Student: The target is an N-acetyltransferase domain-containing protein from Planctomycetota, and the binder is a nanobody, numbered sequentially along its chain.

Target: MITNLKKQHAAQVANLHIKGISTGFISSLGVGFVTALYESIAEDKNSFGFVALEDDKVLGFAAFSSNLSKLYKFVIWKKGLKFGFIVARRMLSIQNIKKIGANLFYPKKMKQMNLPDAELLSIVVAPEGRGKGIAKQFTEAGLEECRKRQIEKVKVLVAADNEAANKLYQKCGFQLAAQIDSHGVKSNVFVVKVRNIGI

Starting nanobody: QVQLVESGGGLVRTGGSLRLSCAASGSTSDILLTKWYRQAPGLQREWIATIFTTGYIDYASSVEGRFTGSRENEETVYLYLNNLEPEDTAVYYCEVYLLGSQKSYWGQGTQVTVSS

Structure prediction before any mutation:
């Protein structure tokens, strides 16, 4: 059921991302960009992910990166023509320019707060996959992979009003480190020390 | 504008303990976290611990288990130094980070000297 995210899963994962995180800036860049992002996560040595399969259908996914800055550089290098065209069309708005800048400076901001580089980037479970513990299994598998990679701490940002996700991360051993408000979005920053979760 | 005062340093024998405090004053409502650092003569400043206003605390591996942080309130944190060794001799500094302004403020430090 649960296996590593591979390049062949990227198209289905991108569709799930857009449906599950439909109002996010990344989703607004379109399915072509999001597919390229997940292809890059599957290829980037500093990133990894998981999919839940039923036959060949992706019911859910999770993505992690130990270095988001390097992932962004990898995406730009590998997919630059598609990215450049999409971003250029979005630069017609000052709001989009600010959003692009915020995403590029995000890793530095986290470092200033002494938060870990490694991050659980996203988890999405399709409606037909819910109630089966898939999101918990992704989180636990991801933390075990972090342990194997000698990554000591992992963070995740979640909207403060996302009750289900907040409860999930607390059950998986994450502790609330900070509450931040960026561009009107109130987010909780959770951190877990991988060794302390008994894996 | 935030002003920081560290206190509680002093001379202590090997195996002893001290409690350091960091007190912030001024425009302190935006403080997100307080960090502790130390600097021995001739060495680079070493991060020791980060104490978030949520109560979450992260420690450097070099002091974990011996040093304990705590927060009294938004303005005041403590660092308990236990089982002190001569290698812990340093000036100890605190830094506060303000979320909204994204600025840090530093204290002048407090000297800790551990005799053998």
């Amino acid at each position: 059921m649960i296996t590593n995210l591979k390049k062949q899963h990227a198209a289905q994962v991108a569709n799930l991302h857009i449906k599950g995180i439909s109002t996010g800036f990344i989703s607004s860049l379109g399915v072509g960009f999001v597919t390229a992002l997940y292809e890059s996560i599957a290829e980037d040595k500093n990133s990894f992910g998981f999919v839940a399969l039923e036959d060949d259908k992706v019911l859910g996914f999770a993505a992690f990166s130990s270095n988001l800055s390097k992932l962004y550089k990898f995406v730009i290098w590998k997919k630059g023509l598609k990215f450049g065209f999409i971003v250029a069309r979005r630069m017609l708005s000052i709001q989009n320019i600010k959003k692009i800048g915020a995403n590029l400076f995000y890793p530095k901001k986290m470092k200033q707060m002494n938060l870990p580089d490694a991050e659980l980037l996203s988890i999405v479970v399709a409606p037909e996959g819910r109630g089966k513990g898939i999101a918990k299994q992704f989180t636990e598998a991801g933390l075990e992979e972090c342990r194997k990679r000698q990554i000591e701490k992992v963070k995740v940002l979640v909207a403060a009003d996302n009750e289900a996700a907040n409860k999930l991360y607390q059950k998986c051993g994450f502790q609330l480190a900070a509450q931040i408000d960026s561009h009107g979005v109130k987010s909780n920053v959770f951190v877990v020390k991988v060794r302390n979760i008994g894996i | 504008q935030v002003q920081l005062v560290e206190s509680g340093g002093g001379l202590v024998r090997t195996g002893g303990s001290l409690r350091l405090s960091c007190a912030a004053s001024g425009s302190t409502s935006d403080i997100l976290l307080t960090k502790w650092y130390r600097q021995a003569p001739g060495l680079q400043r070493e991060w020791i611990a980060t104490i978030f206003t949520t109560g979450y605390i992260d420690y450097a591996s070099s002091v974990e288990g011996r040093f304990t942080g705590s927060r009294e309130n938004e303005e005041t944190v403590y660092l308990y130094l236990n089982n002190l060794e001569p290698e812990d001799t340093a000036v100890y500094y605190c830094e506060v980070y303000l979320l909204g302004s994204q600025k840090s403020y530093w204290g002048q430090g407090t000297q800790v000297t551990v005799s053998s």

How does it sit?

Tutor: Every structure and outcome here is computed, and none is measured. In CDR1, the binder's Leu32 and Leu33 rest against the target's helical Met113, and its Lys35 hydrogen-bonds to the backbone of target Gln112. CDR2 covers the target's strands: binder Phe52, Thr54 and Tyr56 gather around target Ala177, while binder Asp58 forms salt bridges with target Lys153 and Lys193. In CDR3, binder Leu99 meets target Ile180. This design is our first template, against which candidates are compared.

Student: Suppose I introduce Y56T and L99I into the binder. What happens to binding?

Tutor: Predicted binding falls sharply, with no reliable placement. Binder Tyr56 lies across target Gln175, Ala177, Val191 and Lys193, a span threonine probably cannot cover. Isoleucine also reshapes the side chain facing target Ile180, so either swap could be responsible.

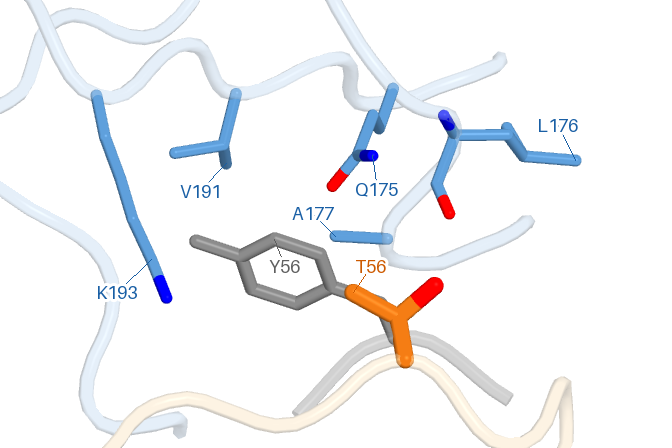
Y56T overlaid on the template pose near target Gln175, Ala177 and Val191, with the old side chain gray, the new orange and target residues blue. Only one of the repeated predictions is pictured each time, with dashes for its possible hydrogen bonds; the description keeps to bonds found in a majority of the models.

Student: After L32Y, K35T and D58Q, does the binder attach better?

Tutor: No, it is predicted to attach far less well, and its position becomes uncertain. Tyrosine brings a hydroxyl toward nonpolar target Met113 and Ala178. Threonine is probably too short to reach the target's Gln112 backbone, and glutamine lacks the charge for the salt bridges.

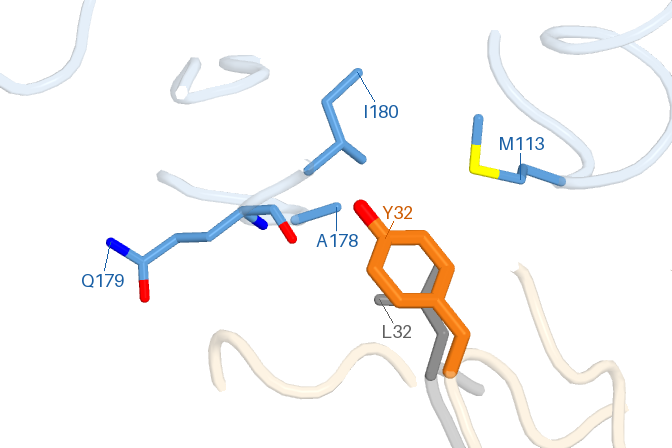
L32Y overlaid on the template pose near target Met113 and Ala178.

Student: What is the expected affinity change for D58N with G100R?

Tutor: A predicted increase, making this the template. Binder Asn58 gives up the salt bridges but hydrogen-bonds to target Lys153 and the Asn114 backbone; unlike aspartate, its amide can donate as well as accept. Binder Trp47 gains a hydrogen bond to target Asn114, and binder Glu64 pairs with target Lys193, which loses its bond to binder Ile57. Binder Arg100 makes no lasting contact, so Asn58 seems the likelier contributor, though it isn't tested alone.

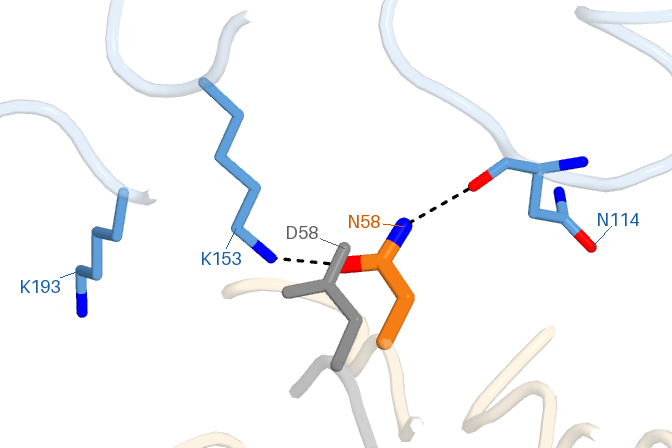
D58N with target Asn114, Lys153 and Lys193.

Student: With F52Y, Y56L and L99Y, does the binder become less sticky?

Tutor: Yes, far less sticky in the prediction, which finds no dependable arrangement. Binder Phe52 sits among target Met113, Leu115, Ala177 and Ala178, where an added hydroxyl may lack a partner. The candidate also loses the ring at 56 and may crowd target Ile180.

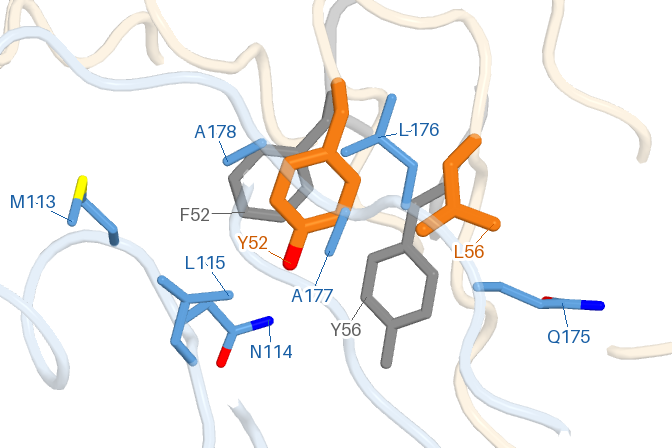
F52Y and Y56L near target Met113, Leu115, Gln175 and Ala177.

Student: Could L32N, L33N and T54S cost the binder some grip?

Tutor: Yes, the modelled grip loosens greatly, leaving no trustworthy complex. Both leucines become polar beside greasy target Met113, although binder Leu32 only grazes it in the template. Serine keeps the hydroxyl that could bond to the backbone of target Leu176 and Ala177, but loses threonine's methyl.

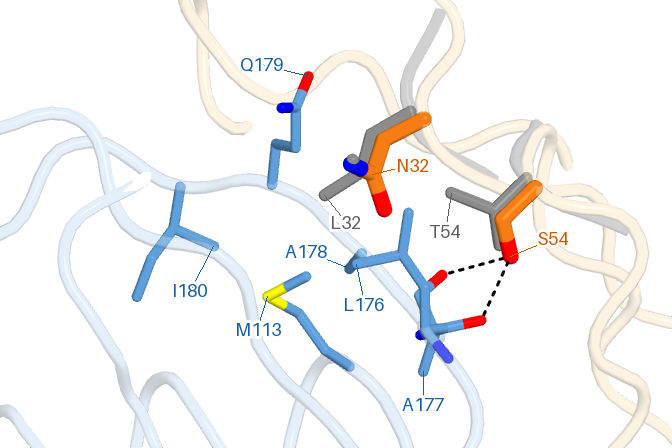
T54S and L32N near target Met113, Leu176 and Ala177.

Student: What happens to binding if I introduce K35D and Y56R?

Tutor: Computed binding drops steeply, and the binder has no clear seat. Its Lys35 donates hydrogen bonds to target Asn114 and the Gln112 backbone, which a short acid cannot replicate. Arginine at 56 puts charge against target Ala177 and Val191, probably another poor match.

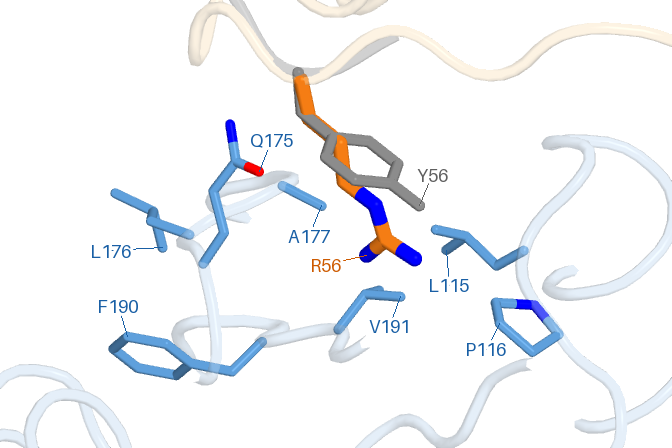
Y56R overlaid on the template pose near target Gln175, Ala177 and Val191.

Student: Does it attach better after L33V and F52D?

Tutor: No, predicted attachment is much weaker, without a credible pose. Valine shortens the reach toward target Met113. Aspartate replaces the binder's Phe52 ring with a charge amid nonpolar side chains, where shedding water is likely to be costly.

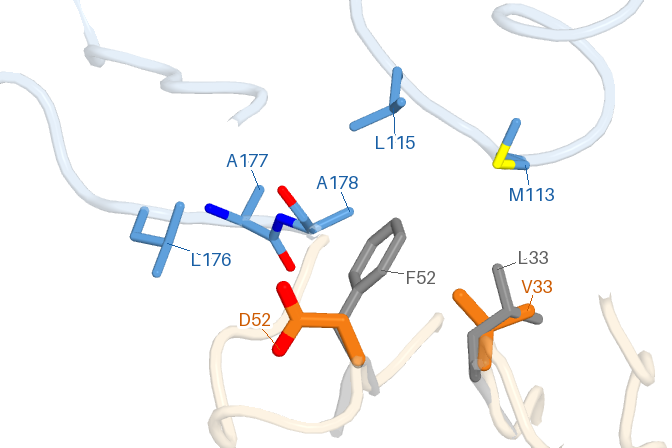
F52D and L33V overlaid on the template pose near target Met113, Leu115 and Ala177.

Student: What affinity change is expected from T50Y, Y56F and N58S?

Tutor: A large predicted decrease, with the docking unresolved. Binder Thr50 and Asn58 both hydrogen-bond to target Asn114; tyrosine may be too bulky there and serine too short. Phenylalanine keeps the ring at 56, so this result can't tell us whether the tyrosine hydroxyl matters.

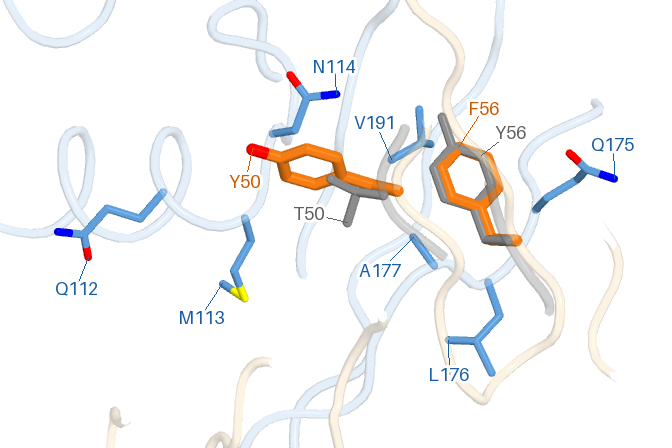
Y56F and T50Y near target Asn114, Gln175 and Val191.

Student: Is the binder less sticky with L32H, F52I and Y56T?

Tutor: Yes, it is modelled as much less sticky, and no position is convincing. Both binder rings over target Ala177 give way to smaller, branched side chains, plausibly leaving that surface poorly covered. Histidine also adds polarity beside target Met113.

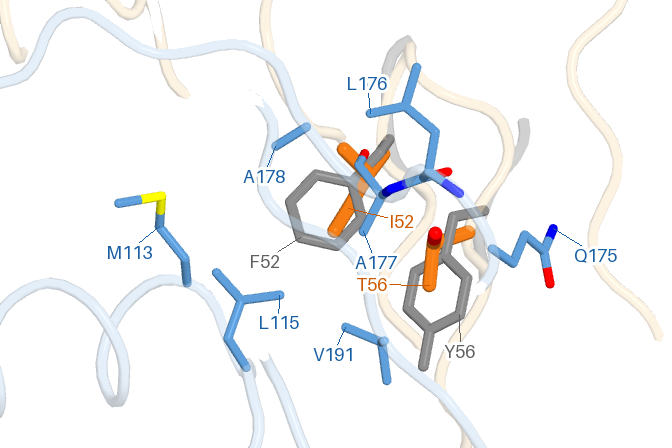
Y56T and F52I overlaid on the template pose near target Met113, Ala177 and Val191.

Student: Could L32F, L99N and S101T cost it some grip?

Tutor: No, the predicted grip tightens, and this becomes the template. Where leucine made glancing contact, binder Phe32 nestles against target Lys109, Met113, Ala178 and Ile180. Binder Asn99 trades contact with target Ile180 for a hydrogen bond to target Lys109, while binder Thr101 stays clear. Binder Leu33 and Lys35 gain contacts with target Gln112, though binder Phe52 leaves target Leu115. A broad nonpolar ring with a polar neighbor seems to suit this mixed surface, but the credit can't be divided.

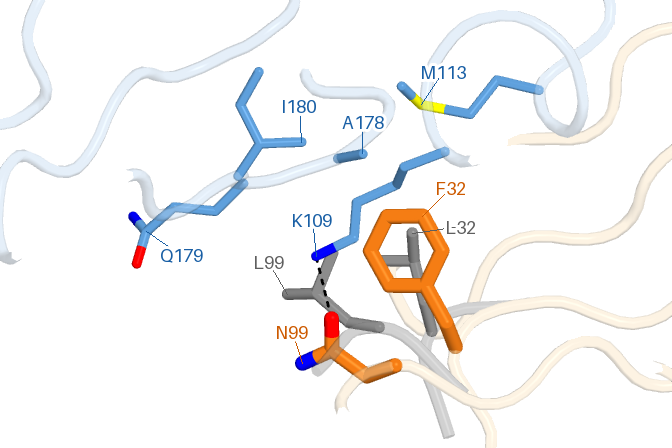
L32F and L99N with target Lys109, Met113, Ala178 and Ile180.

Student: Say I introduce T50Q, N58S and N99F. What happens to binding?

Tutor: Predicted binding decreases. Binder Gln50 keeps a hydrogen bond to target Asn114 and adds one to the Met113 backbone. However, binder Ser58 merely brushes target Lys153, losing asparagine's bonds, and binder Phe99 leans on target Lys109, Met113 and Ile180 without the hydrogen bond. The added nonpolar contact apparently doesn't make up for the losses.

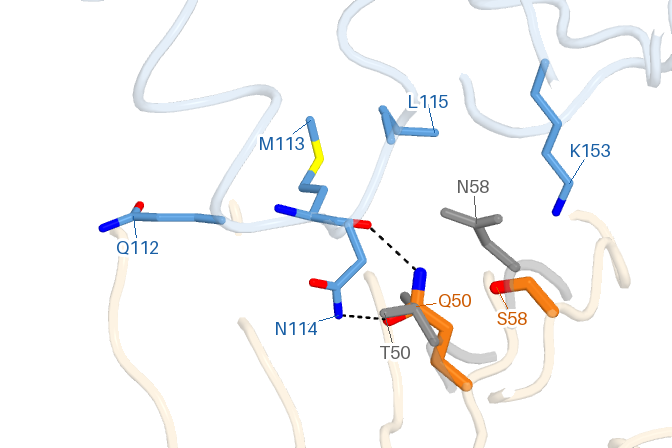
T50Q and N58S with target Met113, Asn114 and Lys153.

Student: After L33H and Y56Q, does the binder attach better?

Tutor: No, it is expected to attach far more weakly, with no settled orientation. Binder Leu33 touches target Gln112 and Met113, and binder Tyr56 covers target Gln175, Ala177 and Val191. Both replacements are more polar, which probably weakens these largely nonpolar contacts.

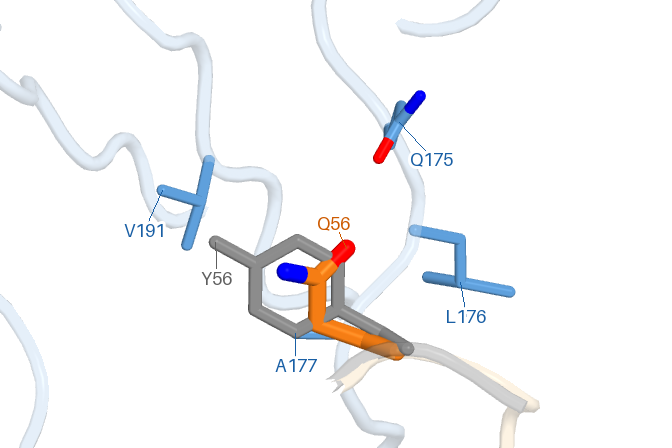
Y56Q overlaid on the template pose near target Gln175, Ala177 and Val191.

Student: What is the expected affinity change for T50G, Q102G and K103E?

Tutor: An increase is predicted, so all these swaps enter the template. Glycine gives up binder Thr50's contacts with target Met113 and Asn114. Binder Gly102 just skims target Gln112, and binder Glu103 has no stable partner, so the new side chains don't explain the gain. Elsewhere, binder Asn58 exchanges target Lys153 for the Met113 backbone, binder Thr54 reaches target Ala178, and binder Asn99 adds a bond to target Lys109 through its own backbone, while some contacts with target Gln112 go. Removing bulk may let the binder settle differently.

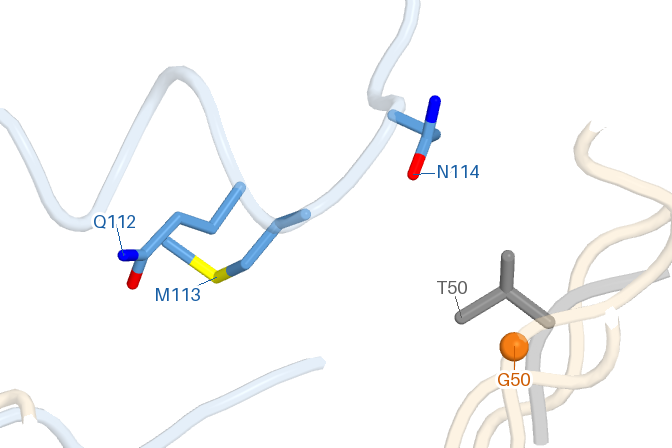
T50G with target Gln112, Met113 and Asn114.

Student: With Y56L and R100P, does it become less sticky?

Tutor: Yes, much less by prediction. Binder Leu56 still touches target Gln175 and Ala177 but misses Val191. Binder Arg100 now lies against target Asp181 in the template, whereas proline hardly reaches it. Proline may also distort CDR3, since neighboring Asn99 loses its backbone bond to target Lys109.

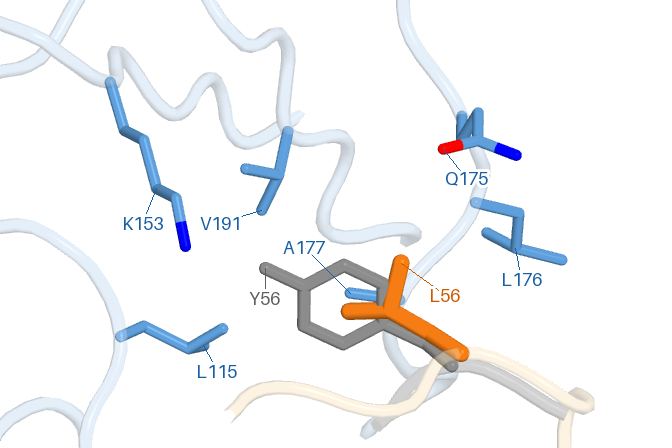
Y56L with target Gln175, Ala177 and Val191.

Student: Could T54M, N58Q and R100H cost the binder some grip?

Tutor: Yes, the computed grip loosens markedly. Binder Met54 still contacts target Leu176, Ala177 and Ala178, but has no hydroxyl for bonding to their backbone. Binder Gln58 keeps the bond to target Asn114 and loses the one to Met113, while binder His100 stays against target Asp181. The missing backbone bonds are a plausible cause.

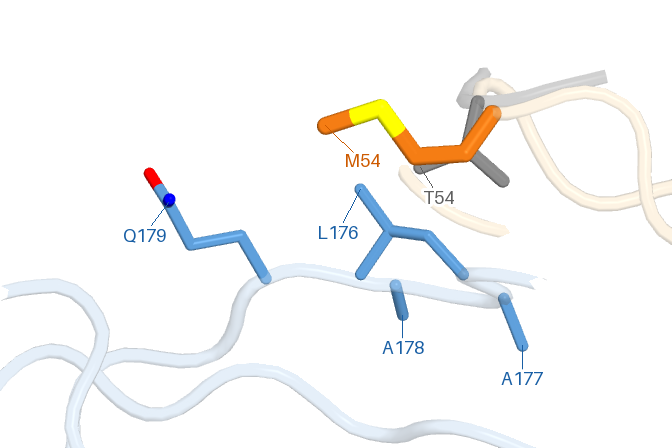
T54M with target Leu176, Ala177 and Ala178.

Student: What happens to binding with K35Y, Y56V and N99R?

Tutor: It decreases greatly in the model, and the fit becomes indeterminate. The candidate removes binder Lys35's link to target Gln112 and Asn114, and shrinks the cover over target Val191. It also replaces binder Asn99, which bonds to target Lys109 and the backbone of Gln179 and Asp181, with a long cation that the lysine may repel.

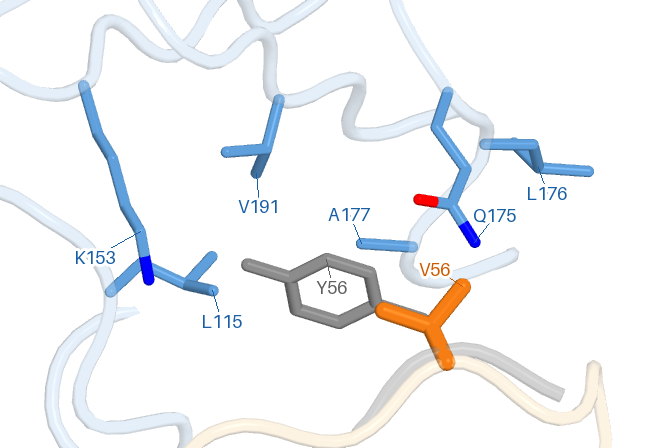
Y56V overlaid on the template pose near target Gln175, Ala177 and Val191.

Student: Which design comes out best overall?

Tutor: The template carrying L32F, T50G, D58N, L99N, G100R, S101T, Q102G and K103E. It is predicted to bind far better than the start, with a confidently modelled interface.

Final nanobody: QVQLVESGGGLVRTGGSLRLSCAASGSTSDIFLTKWYRQAPGLQREWIAGIFTTGYINYASSVEGRFTGSRENEETVYLYLNNLEPEDTAVYYCEVYLNRTGESYWGQGTQVTVSS

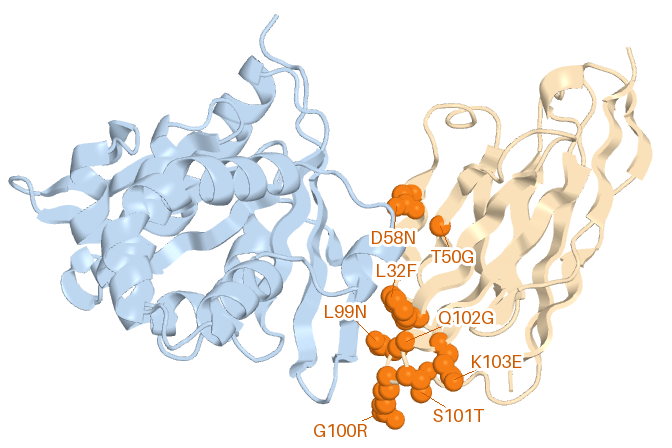
The final complex, with the target pale blue, the binder pale orange and side chains differing from the start as orange spheres.

Student: So what does this target want from a binder?

Tutor: The predictions favor nonpolar cover combined with hydrogen bonds to exposed target backbone. The cover comes from binder Phe32, Leu33 and Phe52 around target Met113, and binder Tyr56 over target Ala177 and Val191. The bonds come from a long donor, binder Lys35, at target Gln112; a small hydroxyl, binder Thr54, at target Leu176 and Ala177; and short amides, binder Asn58 at target Met113 and Asn114, and binder Asn99 at target Gln179 and Asp181 as well as Lys109. Binder position 50 can do without a side chain.

The predictions disfavor polar or charged replacements in the nonpolar patch, smaller side chains at binder positions 52 and 56, and the loss of those backbone bonds. Every candidate replacing binder Tyr56 fares far worse, but swaps always come in groups, so each position's preference remains an inference.